Tuning a nanobody against a Methanobrevibacter HEPN domain protein

An aromatic ring stands out among the mostly small or polar residues of this site. It belongs to a phenylalanine on one helix of the target, a HEPN domain protein from Methanobrevibacter, and the binder facing it is a nanobody. All structures and binding effects here are computed, so treat them as plausible guesses rather than measurements.

Target sequence: MGFDWNKFYDVGIFLLDYSDKEEYQRSGIGRLYYACFGESRLYYEKAFLSVLPSKDSHSILIATLENSIYEEEQELGEYLHKLRNSRNRADYGVKLKRYDVNNSRNNAKLILKLLDEFYRNPVRPI

Starting nanobody: EVQLVESGGGLVQAGGSLRLSCAASGSISSAFQSGWYRQAPGKQRVVVASIRLGDIKEYSNSVKGRFTISRDNAKNTVYLQMNSLKPEDTAVYYCWLFTLSGEKYWGQGTQVTVSS

Folding the sequences together gives this model.
């Protein structure tokens, strides 16, 4: 088994709770995103029976999910897209907006909850 | 900039057929995925068909067995063959495409109207 991307979620939450200083908040959002991206990629590889291209994999994953024939995957893609936008601001933005921090917590939790639900109740037929 | 232009829509009787075309201004041979969604007035959009790299095709349950997606790389065109049309298929049909570089493109839509 490979790395457990849920451990990045734990690190992300730790960083957000450890300090209100921007460097911890920005880093926490980054870990939350990579946890959700990693778990969503694992879902994609199993559900779509294919491997993401190595280049632009973040954009391709999100676009593929957002344009799925299954509404459940569309919802996952939409939340992953929102979380990526918050990560982009945290990594590259001059200002970190307060709603980026709050939305990142909520969106990461929802993404991982959706993926857990997909595990228990598969979206795609066998 | 790649542009997508849909054509082939129109008015047709129930049970009839239409073929939608989505012509791209550039090569589609490296497209990762393309597809069609439809939207009827006052309703949410519905993705009806997609085709991924490797000719992997997927269809919504509402059109499976009746619609066929395909592509012709030489003509840079994606097709949606629609057979056994029903009034419920009435909608504006939009094609979309995204490339291996992650660039996304959408068409302006073509109206399909199926009368009973």
């Amino acid at each position: 088994m490979g790395f457990d991307w849920n451990k990045f979620y734990d690190v992300g939450i730790f960083l957000l709770d450890y300090s209100d200083k921007e460097e911890y908040q920005r880093s926490g959002i980054g870990r939350l995103y990579y946890a959700c991206f990693g778990e969503s990629r694992l879902y994609y590889e199993k559900a779509f029976l294919s491997v993401l291209p190595s280049k632009d994999s973040h954009s391709i994953l999100i676009a593929t999910l957002e344009n799925s024939i299954y509404e459940e995957e569309q919802e996952l893609g939409e939340y992953l897209h929102k979380l990526r936008n918050s990560r982009n601001r945290a990594d590259y933005g001059v200002k970190l907006k307060r709603y980026d921090v709050n939305n990142s917590r909520n969106n990461a939790k929802l993404i991982l909850k959706l993926l857990d639900e997909f595990y228990r109740n598969p979206v795609r037929p066998i | 900039e790649v542009q997508l232009v849909e054509s082939g829509g129109g008015l047709v009787q129930a049970g009839g057929s239409l073929r939608l075309s989505c012509a791209a201004s550039g090569s589609i041979s490296s497209a990762f995925q393309s597809g069609w969604y439809r939207q009827a007035p006052g309703k949410q959009r519905v993705v009806v068909a997609s085709i991924r790299l490797g000719d992997i095709k997927e269809y919504s349950n509402s059109v499976k067995g009746r619609f066929t997606i395909s592509r012709d790389n030489a003509k840079n065109t994606v097709y949606l063959q629609m057979n056994s049309l029903k009034p419920e298929d009435t909608a504006v049909y939009y094609c979309w495409l995204f490339t291996l570089s992650g660039e996304k493109y959408w068409g302006q839509g073509t109206q399909v109207t199926v009368s009973s």

Residues are numbered sequentially along each chain, without an antibody scheme. The nanobody meets that ring, Phe48, through CDR2, while CDR3 lies along the target helix carrying Ile60, Ala63 and Asn67. Each round makes one swap in the template, the best nanobody so far.

Round 1. In CDR3, Phe98 rests against the target's Ile60, Ala63 and Thr64. Would Phe98Ile be a gain or a loss for binding?

Prediction: a gain, and Ile98 enters the template. It keeps only the contact with Ala63, so the contacts alone don't explain the benefit. A compact hydrophobic group may fit this helix better than a ring.

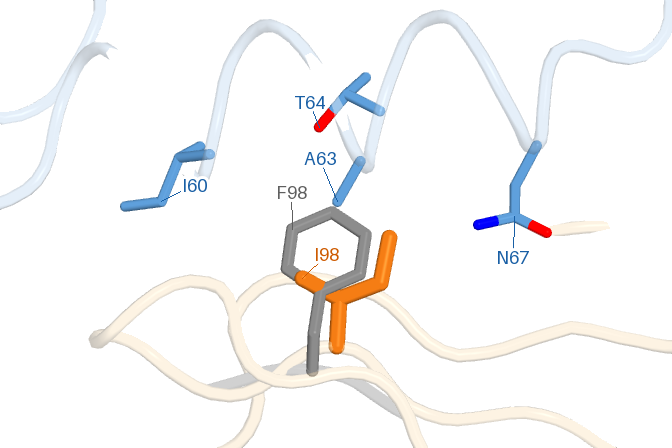
Phe98Ile beside Ile60, Ala63, Thr64 and Asn67, with the old side chain gray, the new one orange and target residues blue. In every panel, a dashed line is a polar contact in that particular model; the description keeps to bonds found in a majority of the models.

Round 2. Gly102, also in CDR3, just grazes the target's Ser59, Ile60 and Ala63. What's the verdict on Gly102Val?

Prediction: very unfavourable, with much weaker binding. Val102 leans on the target's Asp56 and Ser59, while the nanobody's Lys104 loses its contact with Ala63. The added bulk probably shifts the loop.

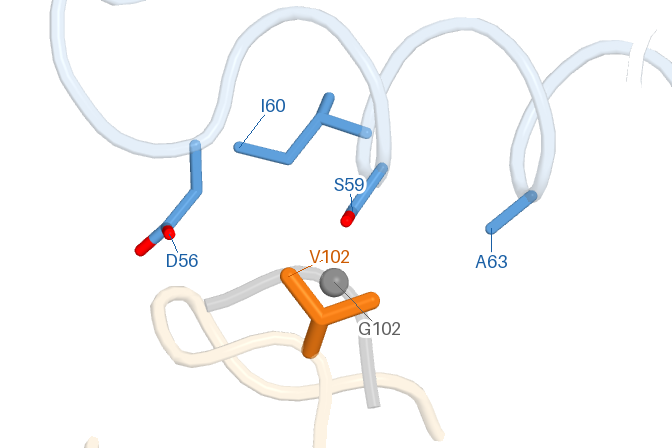
Gly102Val with the target's Asp56, Ser59, Ile60 and Ala63.

Round 3. Gly102Trp puts the largest side chain where glycine skims that same helix. Keep or toss, binding-wise?

Prediction: toss; binding worsens greatly. The variant has no reliable docked arrangement from which to read contacts. There is probably too little room for an indole ring.

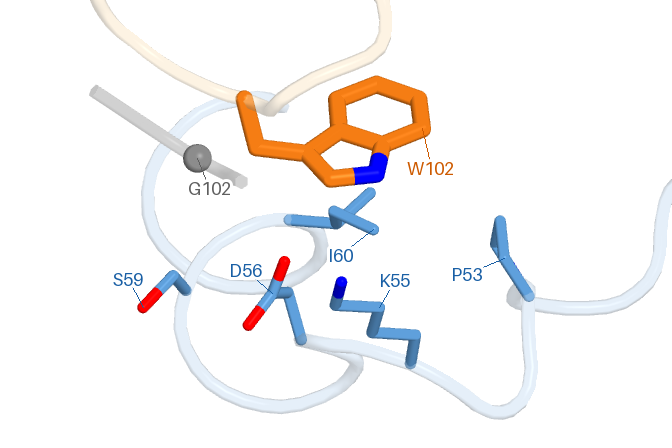
Gly102Trp with the target's Pro53, Lys55, Asp56, Ser59 and Ile60.

Round 4. Ser34, in CDR1, makes no lasting contact with the target. Is Ser34Leu an improvement or a regression over the template?

Prediction: a regression in binding. Leu34 doesn't engage the target either, so the cause is unclear. It might crowd neighbouring nanobody residues.

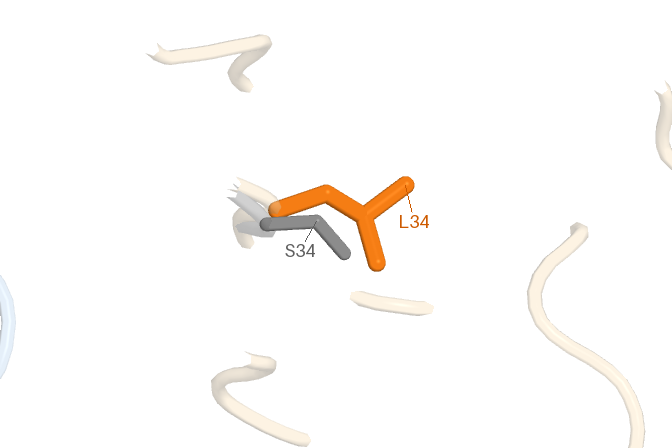
Ser34Leu, with no target residue close enough to draw.

Round 5. Gly102Arg brings a long, flexible, positive side chain to the glycine beside the target's Ser59, Ile60 and Ala63. How does it alter recognition?

Prediction: recognition worsens sharply, and the complex cannot be modelled with confidence. Even with the target's acidic Asp56 nearby, charge apparently cannot make up for bulk here.

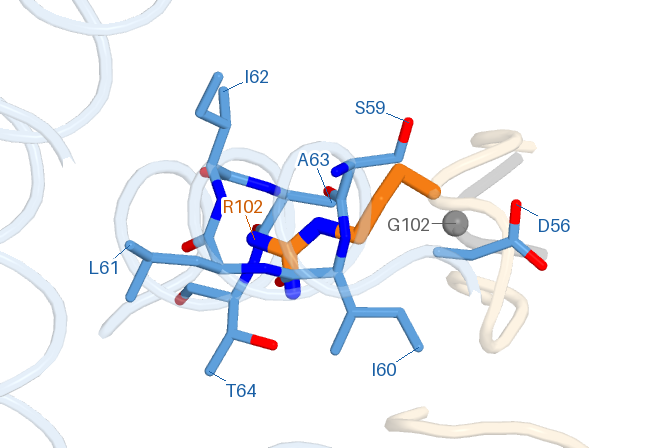
Gly102Arg with target residues including Asp56, Ser59, Ile60 and Ala63.

Round 6. In CDR2, Arg52 lies against the target's Phe48 and hydrogen-bonds to its backbone. Would Arg52Gly be a gain or a loss?

Prediction: a large loss of binding, with no trustworthy placement on the target. Arginine offers both a long surface for packing and hydrogen-bond donors. Glycine has no side chain, so the swap likely removes an anchor.

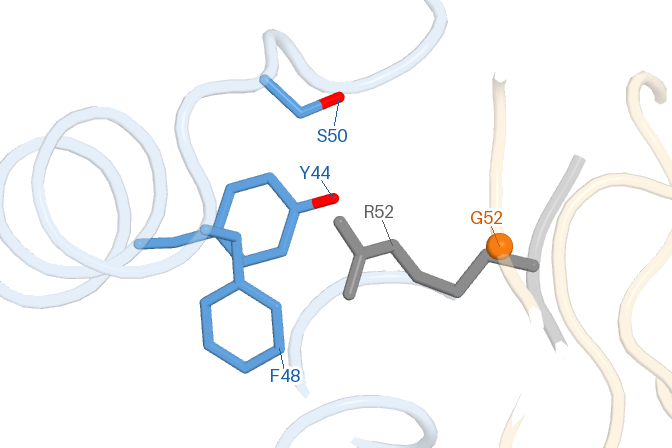
Arg52Gly with the target's Tyr44, Phe48 and Ser50.

Round 7. Gly102Leu replaces the glycine that brushes the target helix with a hydrophobic residue branching farther from the backbone than valine. What's the verdict?

Prediction: strongly unfavourable for binding. The docking is again uncertain, which suggests that moving the branch does not solve the shortage of space.

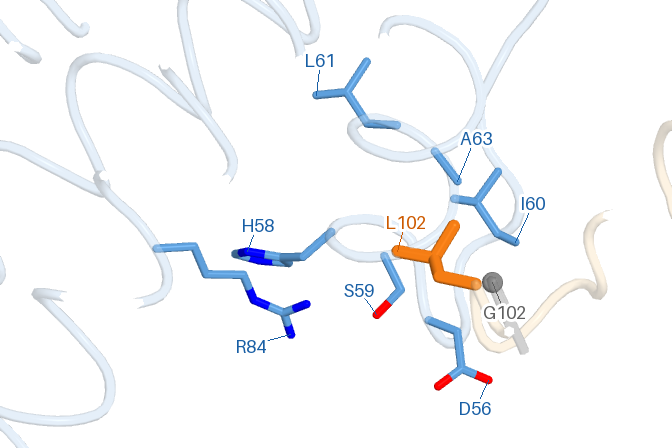
Gly102Leu with target residues including Asp56, Ser59, Ile60 and Ala63.

Round 8. The template's Ile98 sits against the target's Ala63, and Ile98Val trims it by one carbon. Keep or toss?

Prediction: toss; binding worsens. Val98 still touches Ala63 but presumably fills the space less well. Isoleucine outperforms both a larger and a smaller residue, pointing to a preferred size.

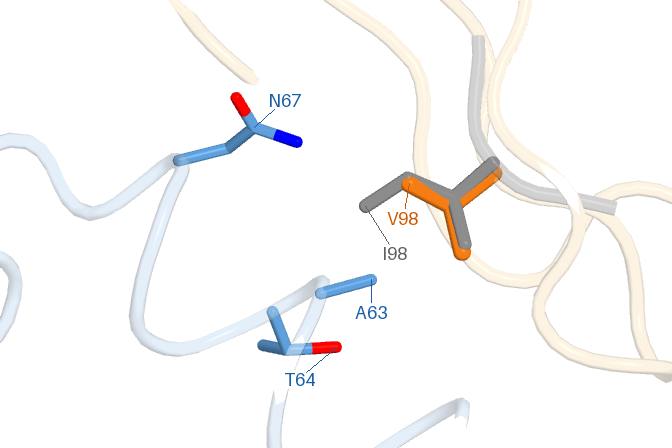
Ile98Val with the target's Ala63, Thr64 and Asn67.

Round 9. Ser101, in CDR3, makes only glancing contact with the target's Asp56, Ser59 and Ile60. Is Ser101Arg an improvement or a regression?

Prediction: an improvement in binding, so Arg101 joins the template. It settles against Asp56. A positive charge near this acidic loop residue plausibly helps, although the model shows no salt bridge.

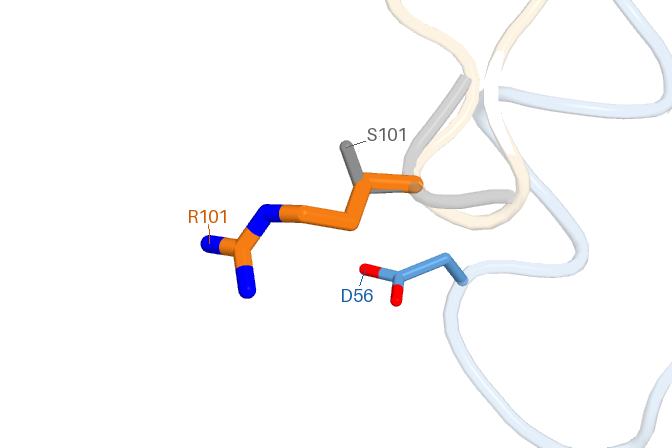
Ser101Arg with the target's Asp56.

Round 10. The nanobody's Leu53 follows Arg52 in CDR2 and has no stable contact with the target. How does Leu53Gly alter recognition?

Prediction: recognition improves, and Gly53 is carried forward. It makes no steady contact either, so any explanation is indirect. Glycine's backbone freedom may let CDR2 sit more comfortably.

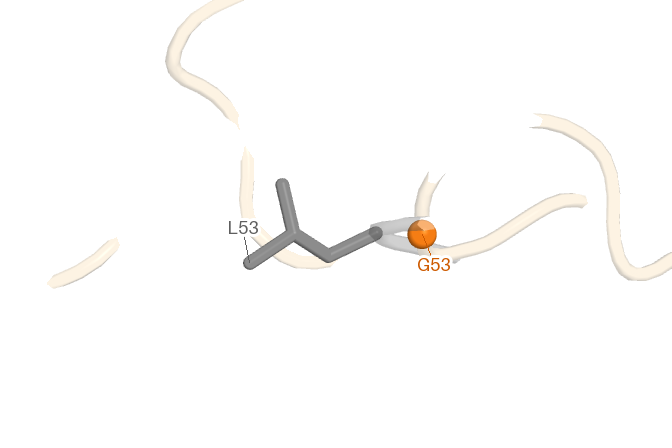
Leu53Gly, with no target residue near enough to show.

Round 11. Trp96, at the base of CDR3, presses on the target's Asn67. Would Trp96His be a gain or a loss?

Prediction: a large loss of binding. His96 still meets Asn67, and the nanobody's Tyr37 now touches and hydrogen-bonds to that residue, but framework Val47 loses the target's Ser68. The new bond seemingly cannot replace tryptophan's broad surface.

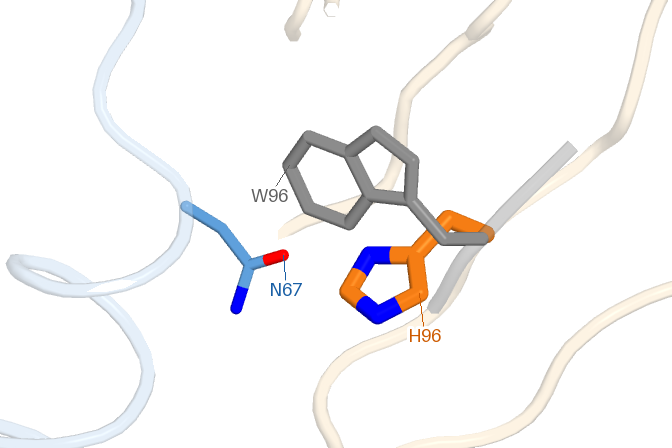
Trp96His with the target's Asn67.

Round 12. In CDR1, Phe32 nestles against the target's Pro53 and Ile60. What's the verdict on Phe32Tyr?

Prediction: neutral. Binding is about the same, and the template keeps Phe32. Tyrosine retains both contacts and adds a hydrogen bond to the target's Tyr44. That bond may merely repay the cost of taking the hydroxyl out of water.

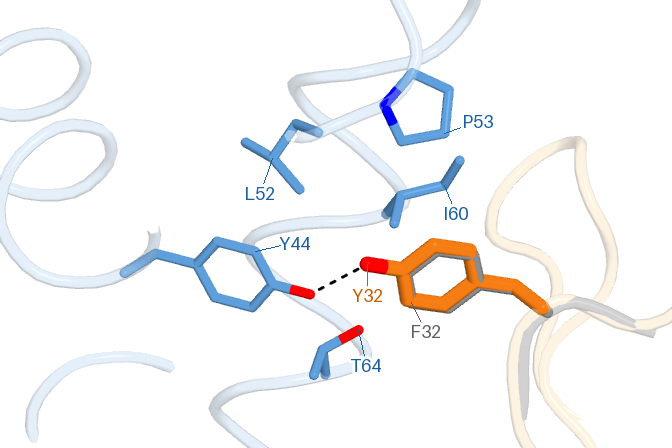
Phe32Tyr with the target's Tyr44, Leu52, Pro53, Ile60 and Thr64.

Round 13. Lys104, in CDR3, touches the target's Ala63 and forms a salt bridge with Glu66. Lys104Gln: keep or toss?

Prediction: either; binding is essentially unaffected, and Lys104 stays. Gln104 keeps the Ala63 contact and hydrogen-bonds to Glu66 and Asn67. The nanobody's Gln33 gains a hydrogen bond to the target's Thr64, while Ile98 loses a contact with Asn67 that it makes in the current template. These changes appear to balance.

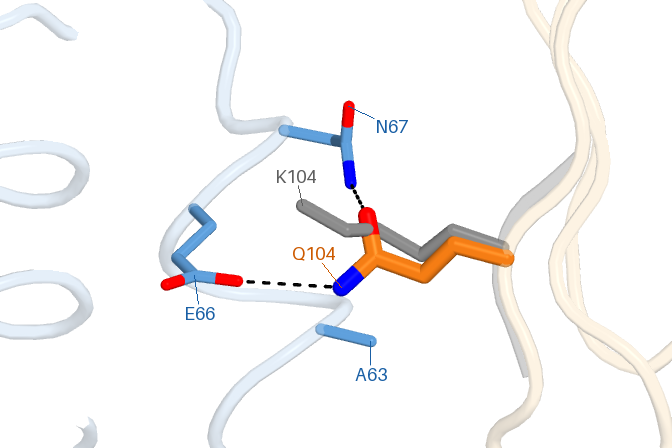
Lys104Gln with the target's Ala63, Glu66 and Asn67.

Round 14. The template's Arg101 rests on the target's Asp56. Is Arg101Tyr an improvement or a regression?

Prediction: a regression in binding. Tyr101 also lies against Asp56, so touching it is apparently not enough. Arginine's advantage over both serine and tyrosine fits a role for positive charge.

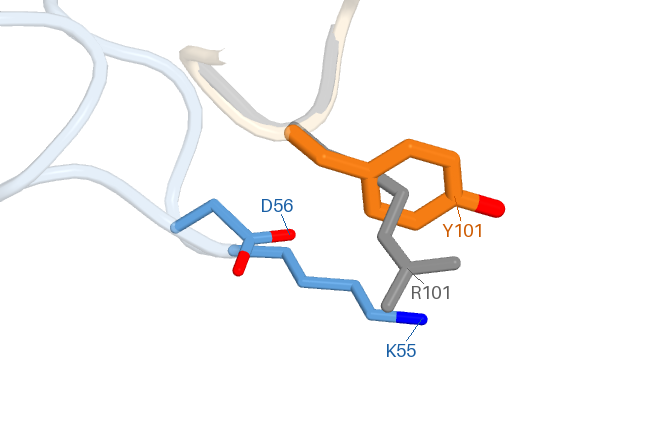
Arg101Tyr with the target's Lys55 and Asp56.

Round 15. The nanobody's Ile98 contacts the target's Ala63 and Asn67. How does Ile98Trp alter recognition?

Prediction: recognition worsens greatly, and no dependable binding geometry emerges. Tryptophan probably overfills a spot where isoleucine already does better than phenylalanine.

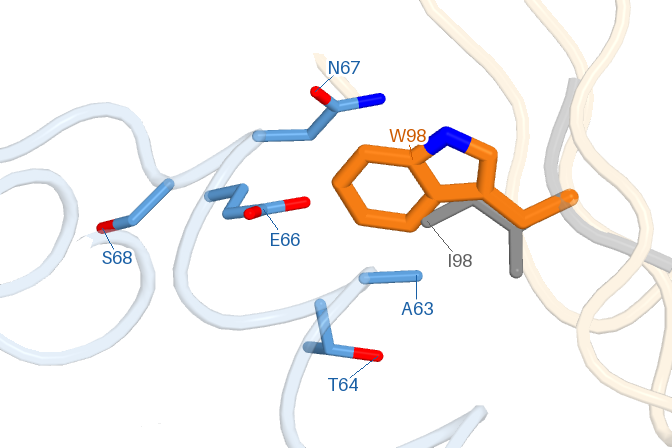
Ile98Trp with target residues including Ala63, Thr64 and Asn67.

Round 16. Gly102Thr places a small polar side chain where glycine lightly meets the target's Ser59, Ile60 and Ala63. Would it be a gain or a loss?

Prediction: a large loss of binding, with the nanobody's position left uncertain. Polar, charged and hydrophobic replacements all fare badly, suggesting that the loop needs glycine's tiny size, its unusual backbone angles, or both.

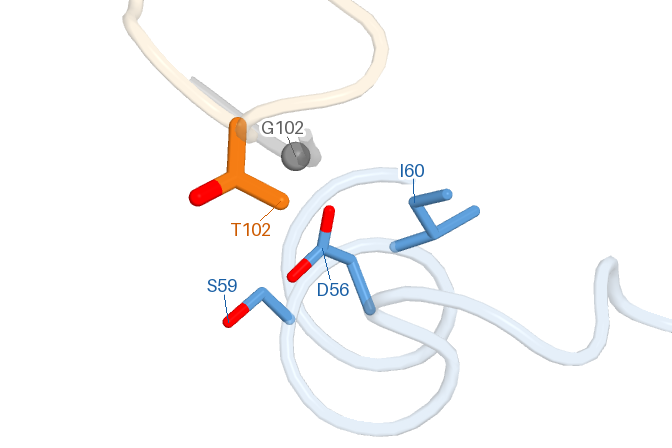
Gly102Thr with the target's Asp56, Ser59 and Ile60.

The best design overall is Leu53Gly+Phe98Ile+Ser101Arg. It is predicted to bind far better than the starting nanobody, and its interface is modelled with confidence.

Final nanobody: EVQLVESGGGLVQAGGSLRLSCAASGSISSAFQSGWYRQAPGKQRVVVASIRGGDIKEYSNSVKGRFTISRDNAKNTVYLQMNSLKPEDTAVYYCWLITLRGEKYWGQGTQVTVSS

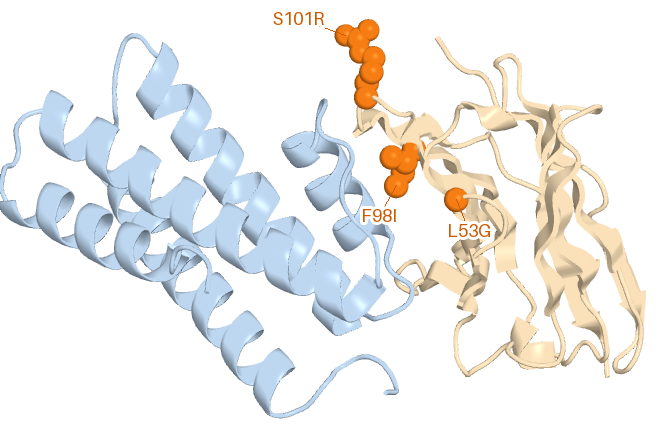
The final complex, with the target pale blue, the nanobody pale orange and side chains that differ from the start as orange spheres.

So what does this target want? Along its helix, the predictions favor a close fit from CDR3: a broad tryptophan at 96 against Asn67, a mid-sized isoleucine at 98 against Ala63 and Asn67, and glycine at 102. They favor arginine at 101 beside the target's Asp56, and accept lysine or glutamine at 104 facing Glu66.

Elsewhere, they favor arginine at nanobody position 52 on the target's Phe48, even though it lies near the like-charged Arg124, with glycine next to it at 53. Phenylalanine or tyrosine at 32 covers the target's Pro53 and Ile60. The nanobody's Glu58 forms a salt bridge with Arg124, and its Val47 meets Asn67, Ser68 and Ile69, though neither position is tested by a swap.

In the nanobody, the predictions argue against adding bulk at 102, putting a ring or the shorter valine at 98, shrinking Trp96 or Arg52, and using tyrosine at 101 or leucine at 34. On this site they reward fit and well-placed charge more than extra hydrogen bonds.